# Mutating a minibinder against a Micrococcaceae STAS/SEC14 domain-containing protein

The starting design is a 63-residue minibinder that rests two helices against its target, a STAS/SEC14 domain-containing protein from Micrococcaceae.

Target sequence: MTAAARETGRPVPEFPGESGERQTCEGGIQVWLEAPGVMRVKLPELAEVAGRHAAAAADLVRTLSKGQTFPLLLDLTRVKSVSRQARSVYGHPTVVSAYALLGDGPVDRVLAHYFLGDSPEGLPAKFFESEADALHWLGTVCDEP

Starting binder: SGEEEEEREREPNFMFEPFKKAMRGYPDLSKREKREVLEEFFRSQGASTPEIVRVIEKWDAEQ

Predicted complex (target, then binder):
């Protein structure tokens, strides 16, 4: 009862409470846990992602995961750059089970490949130009035991 | 060559290898179209015109 009642009467969120609200960390990066269990990270358009921005986002991902492991959808559409320090932040992924990177066209794909080139545990990782395809793929790889 | 100039020119173009990998995902793009993507991408990364020329020369040499 309580979840349905809160869902229908909430004035603050634009949506029902099935997903967590987007939180913004340093650099304008948005992070939220989306129902039924995908960690979402969105980089601002034209962002220049430095190491401190990546570290803040990683900390927020860890906090929101609450000790669980989730697939992660990273929207890097039209991001300007990712520093080496930002890339290295993902060298020890303890709360992410798979990476789907979302972008628009070959320019974004270059950044996606740079971002994922050194995944230390060989986690599943793939670039998509369709959010629906990305979410579908994440569901597929996360059903593995 | 001078170490500082050589380091800038030799500073690893970390994006060149990712660029090559990304282009494998677009087999239908022509060589010209891929060169256009190369210019667009490196310009978006702040590369100067001389840097872009060097990257194009490197790309062309590998085609």

The interface centres on the target's helical stretch from P106 to Y114. The binder's first helix meets it through F14, M15, P18, F19, K21 and A22, and the second through V37, E40 and F41, while Y26 reaches in from the connecting loop.

All structures and outcomes here come from computation, with no affinity measured. Each round mutates the working design, meaning the best one so far.

## Round 1: K21R/A22L/E40Y

Problem: Binder K21 lies against target H113, A22 against target R109 and V110, and E40 against target V107. What happens when all three grow?

Solution: Predicted affinity falls sharply, and the starting design stays. The variant cannot be placed reliably on the target, and this round alone cannot show which mutation is responsible.

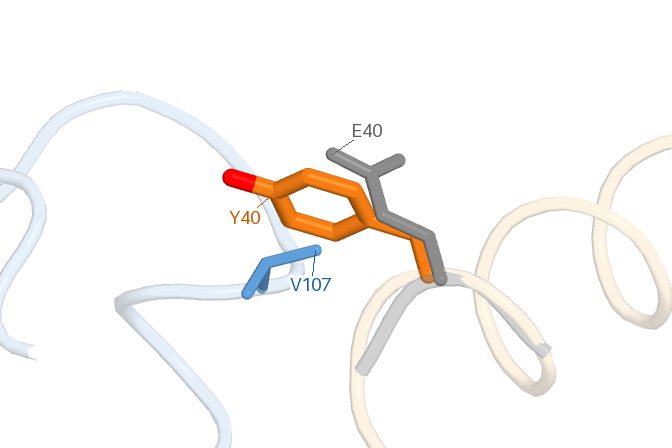
E40Y near target V107, with the variant overlaid on the earlier pose, the old side chain in gray, the new in orange and the target in blue. In every panel, a dashed line is a polar contact in that particular model; only those that persist from model to model count as bonds in the text.

## Round 2: Y26Q

Problem: Binder Y26 touches target P106 and R109 and hydrogen-bonds to E129 and the G105 backbone. How does glutamine compare?

Solution: The variant is predicted to bind worse and is dropped. Q26 keeps only the R109 contact, and binder P18 loses target H113. Glutamine probably lacks the ring's reach and packing surface.

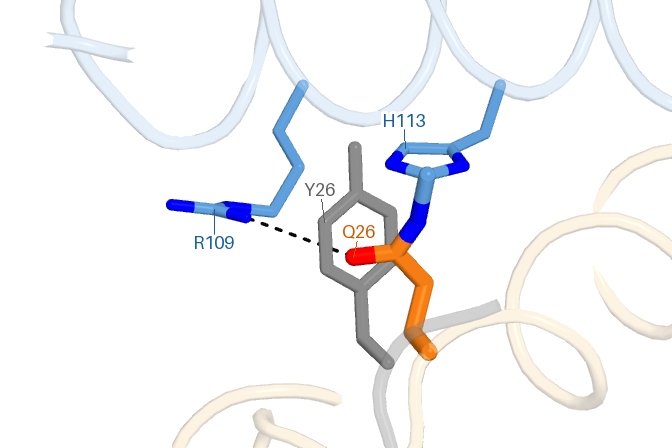
Y26Q with target R109 and H113, the old binder overlaid on the new pose.

## Round 3: A22L

Problem: Binder A22 sits against target R109 and V110. What does leucine do on its own?

Solution: The modelled interaction gets much weaker, so alanine stays. No dependable pose emerges, suggesting that leucine cannot fit where the helices meet. This mutation alone could account for round 1.

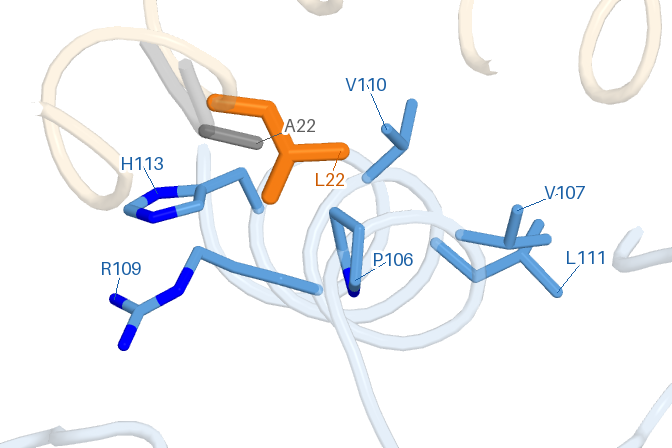
A22L overlaid on the earlier pose, near target R109, V110 and H113.

## Round 4: E11D/E40H/F41L

Problem: Binder E11 has no consistent partner, E40 touches target V107, and F41 covers target V107, V110 and L111. How does this combination fare?

Solution: Predicted affinity is far lower, and the set is discarded. The binder's placement becomes uncertain. Removing an aromatic ring from a hydrophobic patch is a plausible cause, but F41L is not tested alone.

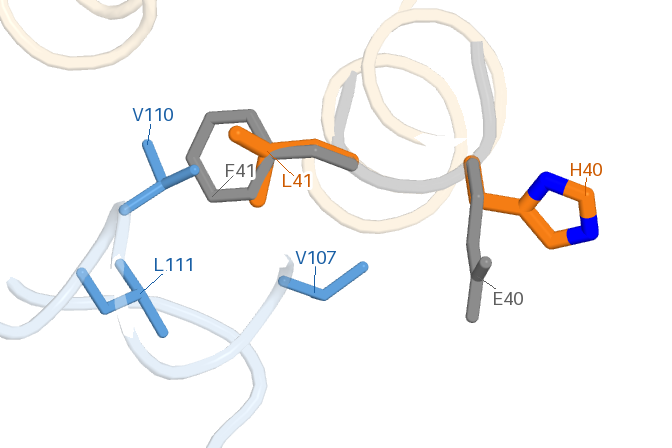
F41L and E40H overlaid on the earlier pose, with target V107, V110 and L111.

## Round 5: A22R

Problem: Binder A22, beside target R109 and V110, becomes a long, flexible arginine. What follows?

Solution: This variant is predicted to bind far worse and is set aside. It finds no convincing pose. As with leucine, bulk is the likely trouble, perhaps compounded by positive charge next to R109.

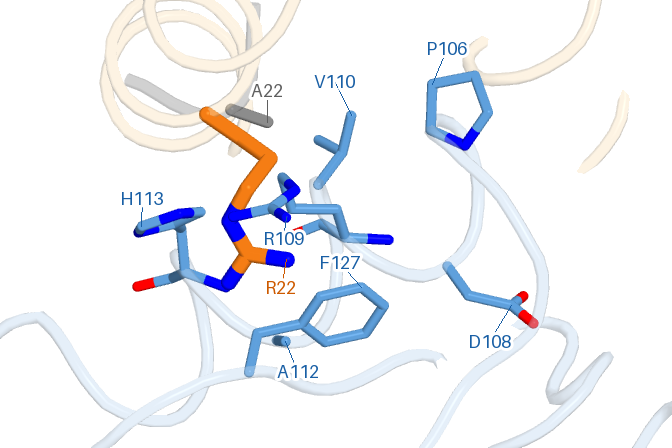
A22R overlaid on the earlier pose, near target R109, V110 and H113.

## Round 6: G25A

Problem: Binder G25, at the end of the first helix, only grazes target R109. What does an added methyl group do?

Solution: Predicted affinity rises, and G25A enters the working design. A25 rests against R109, and binder V37 gains contact with target V107. Alanine may both fill a small gap and steady the helix, since it favors helical structure more than glycine does.

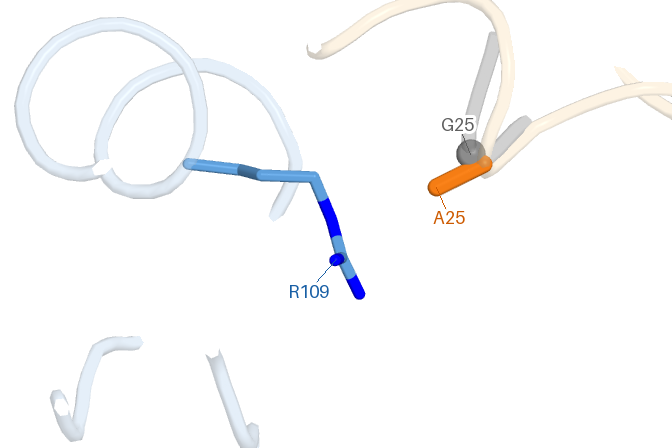
G25A beside target R109.

## Round 7: L29N

Problem: Binder loop residue L29 makes only glancing contact with target P106. What is the effect of asparagine?

Solution: Predicted affinity falls steeply, so leucine remains. No reliable pose is found. The faint original contact does not explain so large a loss; leucine may instead support the binder's own loop through hydrophobic packing.

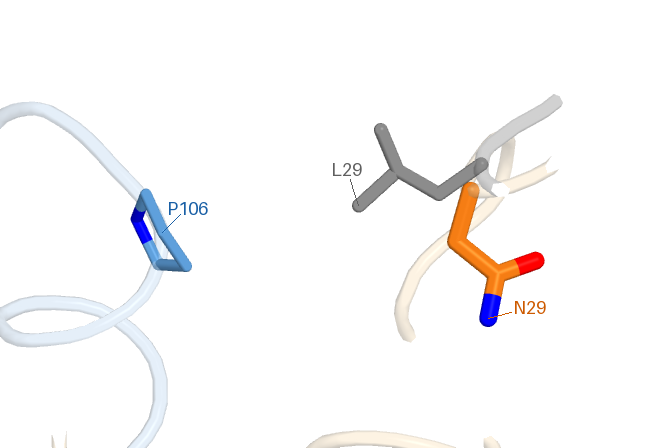
L29N beside target P106.

## Round 8: M15W

Problem: Binder M15 leans on target Y114. How does the larger, aromatic tryptophan compare?

Solution: Predicted affinity is about the same, and methionine is kept. W15 still meets Y114, while binder F41 loses target V107. Either hydrophobic side chain seems to serve, with no evident reward for extra size.

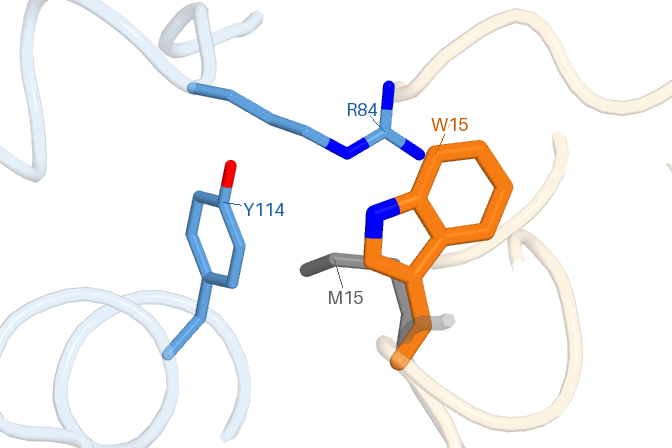
M15W with target R84 and Y114.

## Round 9: E5R/F14Q/K21R

Problem: Binder E5 has no lasting target contact, F14 touches target R84 and Y114, and K21 touches target H113. What results from changing them together?

Solution: The modelled interaction gets stronger, and all three are carried forward. R5 remains unengaged, Q14 only brushes R84 and Y114, and R21 skims target H113 and G117.

Elsewhere, binder L29 settles on target P106, and binder F41 trades target V107 for Y114. The hydrogen bond to the target's K80 backbone passes from binder Q45 to S44. A small reseating may explain the gain, but no single mutation can be credited.

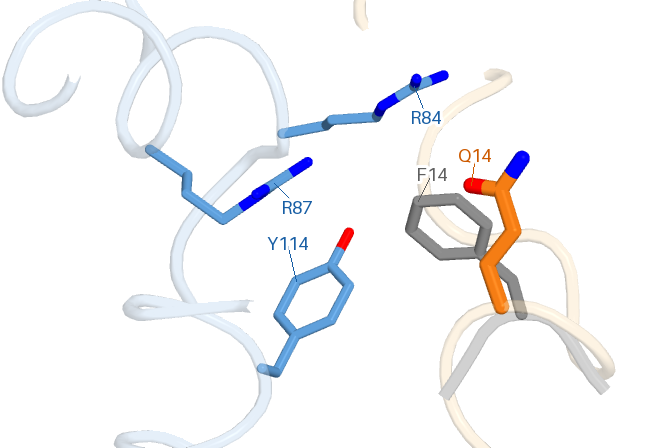
F14Q with target R84, R87 and Y114.

## Round 10: P18A

Problem: Binder P18, in the first helix, contacts target H113 and Y114. What does alanine change?

Solution: The variant is predicted to bind better and becomes the working design. A18 keeps those contacts, and binder Q14 gains a hydrogen bond to target R87. Alanine supplies the backbone NH that proline lacks, which may make the helix more regular.

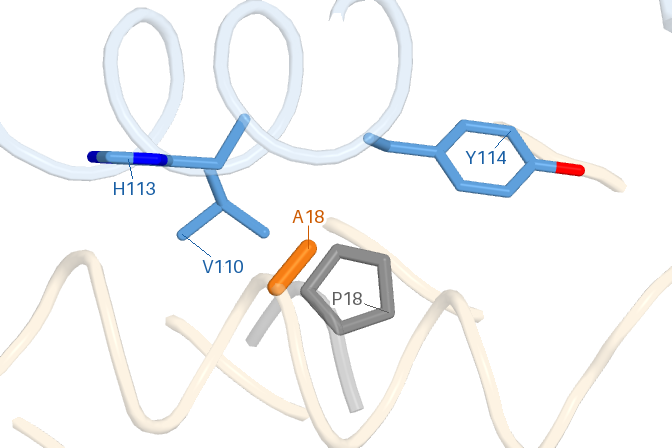
P18A with target V110, H113 and Y114.

## Round 11: Y26R

Problem: Binder Y26 now lies against target P106 and R109 and hydrogen-bonds to R109 and E129. How does arginine fare among these charges?

Solution: Predicted affinity is much lower, so tyrosine stays. R26 touches only R109, bringing positive charges together. Binder R10 also nears target R84, and binder S44 loses its bond to target K80. Repulsion and the missing ring probably outweigh new hydrogen bonds from binder E11 to target Y114 and from binder R21 to the target's H113 backbone.

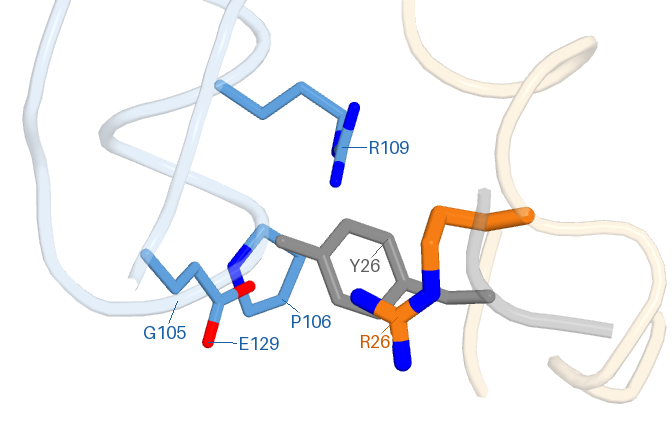
Y26R with target G105, P106, R109 and E129.

## Round 12: A18K/V37I/E40D

Problem: Binder A18 touches target H113 and Y114, V37 touches target P106 and V107, and E40 also meets V107. What do these replacements do together?

Solution: The modelled interaction gets far weaker, and none is retained. K18 keeps its partners, but I37 loses V107, D40 has no stable contact, and binder S44 releases target K80. Crowding by lysine or aspartate's shorter reach could contribute.

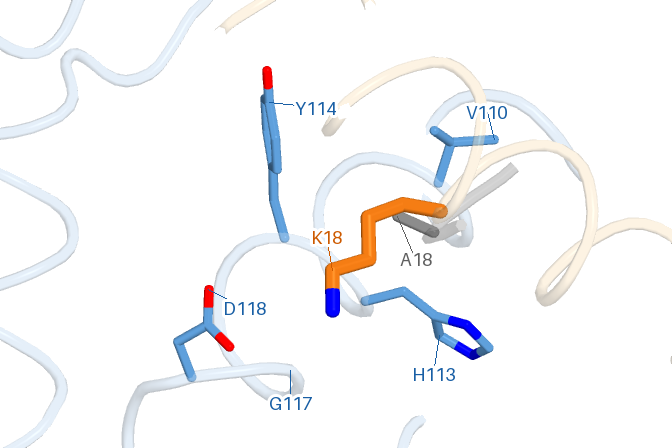
A18K with target V110, H113, Y114, G117 and D118.

## Round 13: V37I

Problem: Binder V37 rests on target P106 and V107. What does isoleucine do alone?

Solution: Predicted affinity is essentially unchanged, and valine stays. I37 holds the same contacts, so the loss in round 12 probably traces to A18K, E40D or the combination.

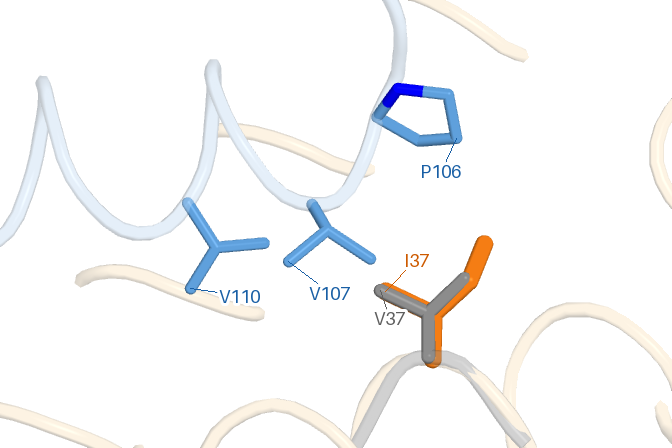
V37I with target P106, V107 and V110.

## Round 14: A22E

Problem: Binder A22 now touches target R109, V110 and H113. What happens with a negative charge here?

Solution: The variant is predicted to bind much worse and is dropped. E22 forms a salt bridge with R109 and a hydrogen bond to H113. However, binder A18 loses target Y114, and binder Y26 and S44 lose their hydrogen bonds to target R109 and K80, respectively. Hydrophobic, positive and negative replacements have all fared badly, pointing to size as the constraint.

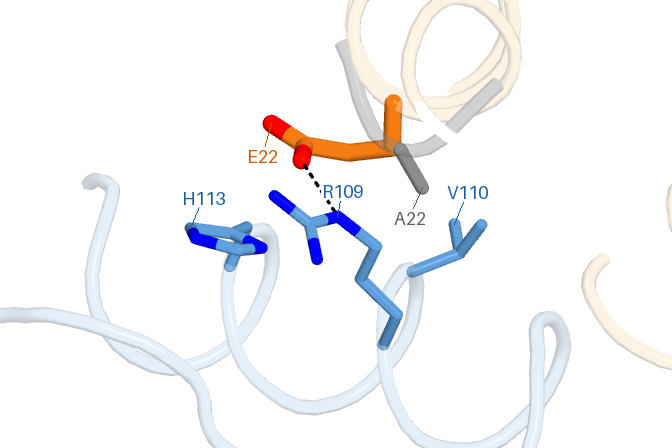
A22E with target R109, V110 and H113.

## Round 15: E11A/L29Y/S44A

Problem: Binder E11 forms a salt bridge with target R84, L29 touches target P106, and S44 hydrogen-bonds to the target's K80 backbone. What is the net effect of replacing them?

Solution: Predicted affinity holds roughly level, and the working design is unchanged. A11 loses the salt bridge, Y29 keeps P106, and A44 just grazes target K80 and S81. The polar links may be dispensable, or opposing effects may cancel.

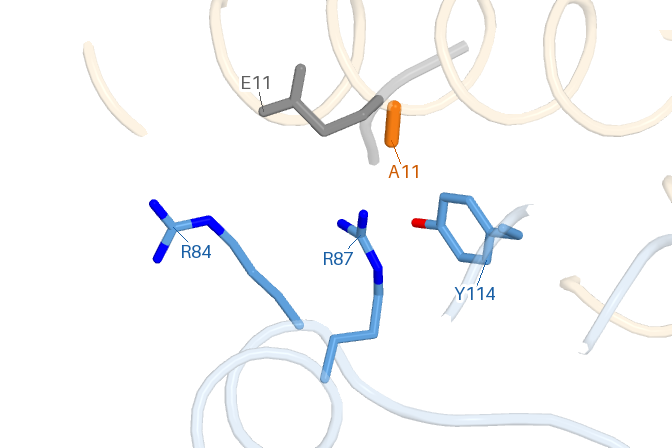
E11A with target R84, R87 and Y114.

## Round 16: S44G

Problem: Binder S44, in the second helix, hydrogen-bonds to the target's K80 backbone. What happens without its side chain?

Solution: Predicted affinity is higher, and S44G is adopted. G44 only brushes target K80 and S81, so its contacts do not explain the gain. Glycine may let the helix sit more comfortably beside this target loop.

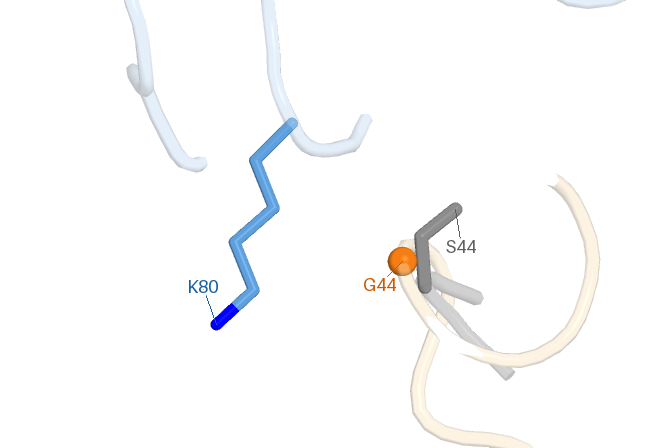
S44G beside target K80.

## Round 17: M15D

Problem: Binder M15 still lies against target Y114. How does aspartate compare?

Solution: The modelled interaction gets much weaker, so methionine stays. D15 hardly reaches Y114, binder E11 loses its salt bridge to target R84, and binder Q14 loses target R87 and Y114. Given that tryptophan is tolerated, this position seems to need a sizeable hydrophobic surface.

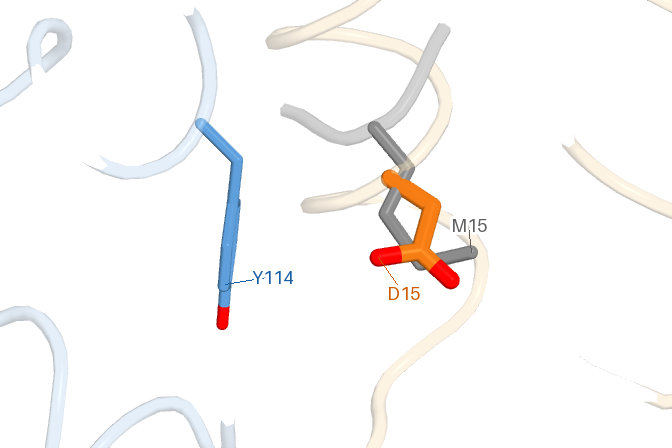
M15D beside target Y114.

## The final design

The best design overall comes from round 16. It carries E5R/F14Q/P18A/K21R/G25A/S44G and is predicted to bind far better than the start, with a confidently modelled interface.

Final binder: SGEEREEREREPNQMFEAFKRAMRAYPDLSKREKREVLEEFFRGQGASTPEIVRVIEKWDAEQ

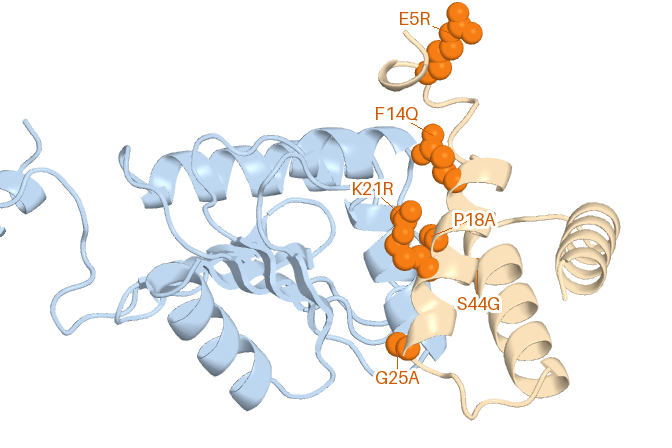
The final complex, with the target pale blue, the binder pale orange and side chains that differ from the start as orange spheres.

## What this target wants

The predictions favor small side chains where the binder's first helix meets target R109, V110, H113 and Y114: alanine at binder positions 18, 25 and especially 22. In the binder's loop, they favor tyrosine at 26, whose ring and hydroxyl suit target P106, R109 and E129.

Hydrophobic binder residues surround this centre: methionine or tryptophan at 15, leucine or perhaps tyrosine at 29, and valine or isoleucine at 37. Binder F19 and F41 both cover target V110, though neither is tested alone. At the edges, glycine is favored at binder position 44. Binder E11 pairs with target R84 and R87, binder Q14 with R87, and binder R21 with target D118, but the individual value of these links is unresolved.

The predictions argue against bulk at binder position 22, even when it brings a salt bridge, against glutamine or arginine at 26, and against short polar side chains at 15 and 29.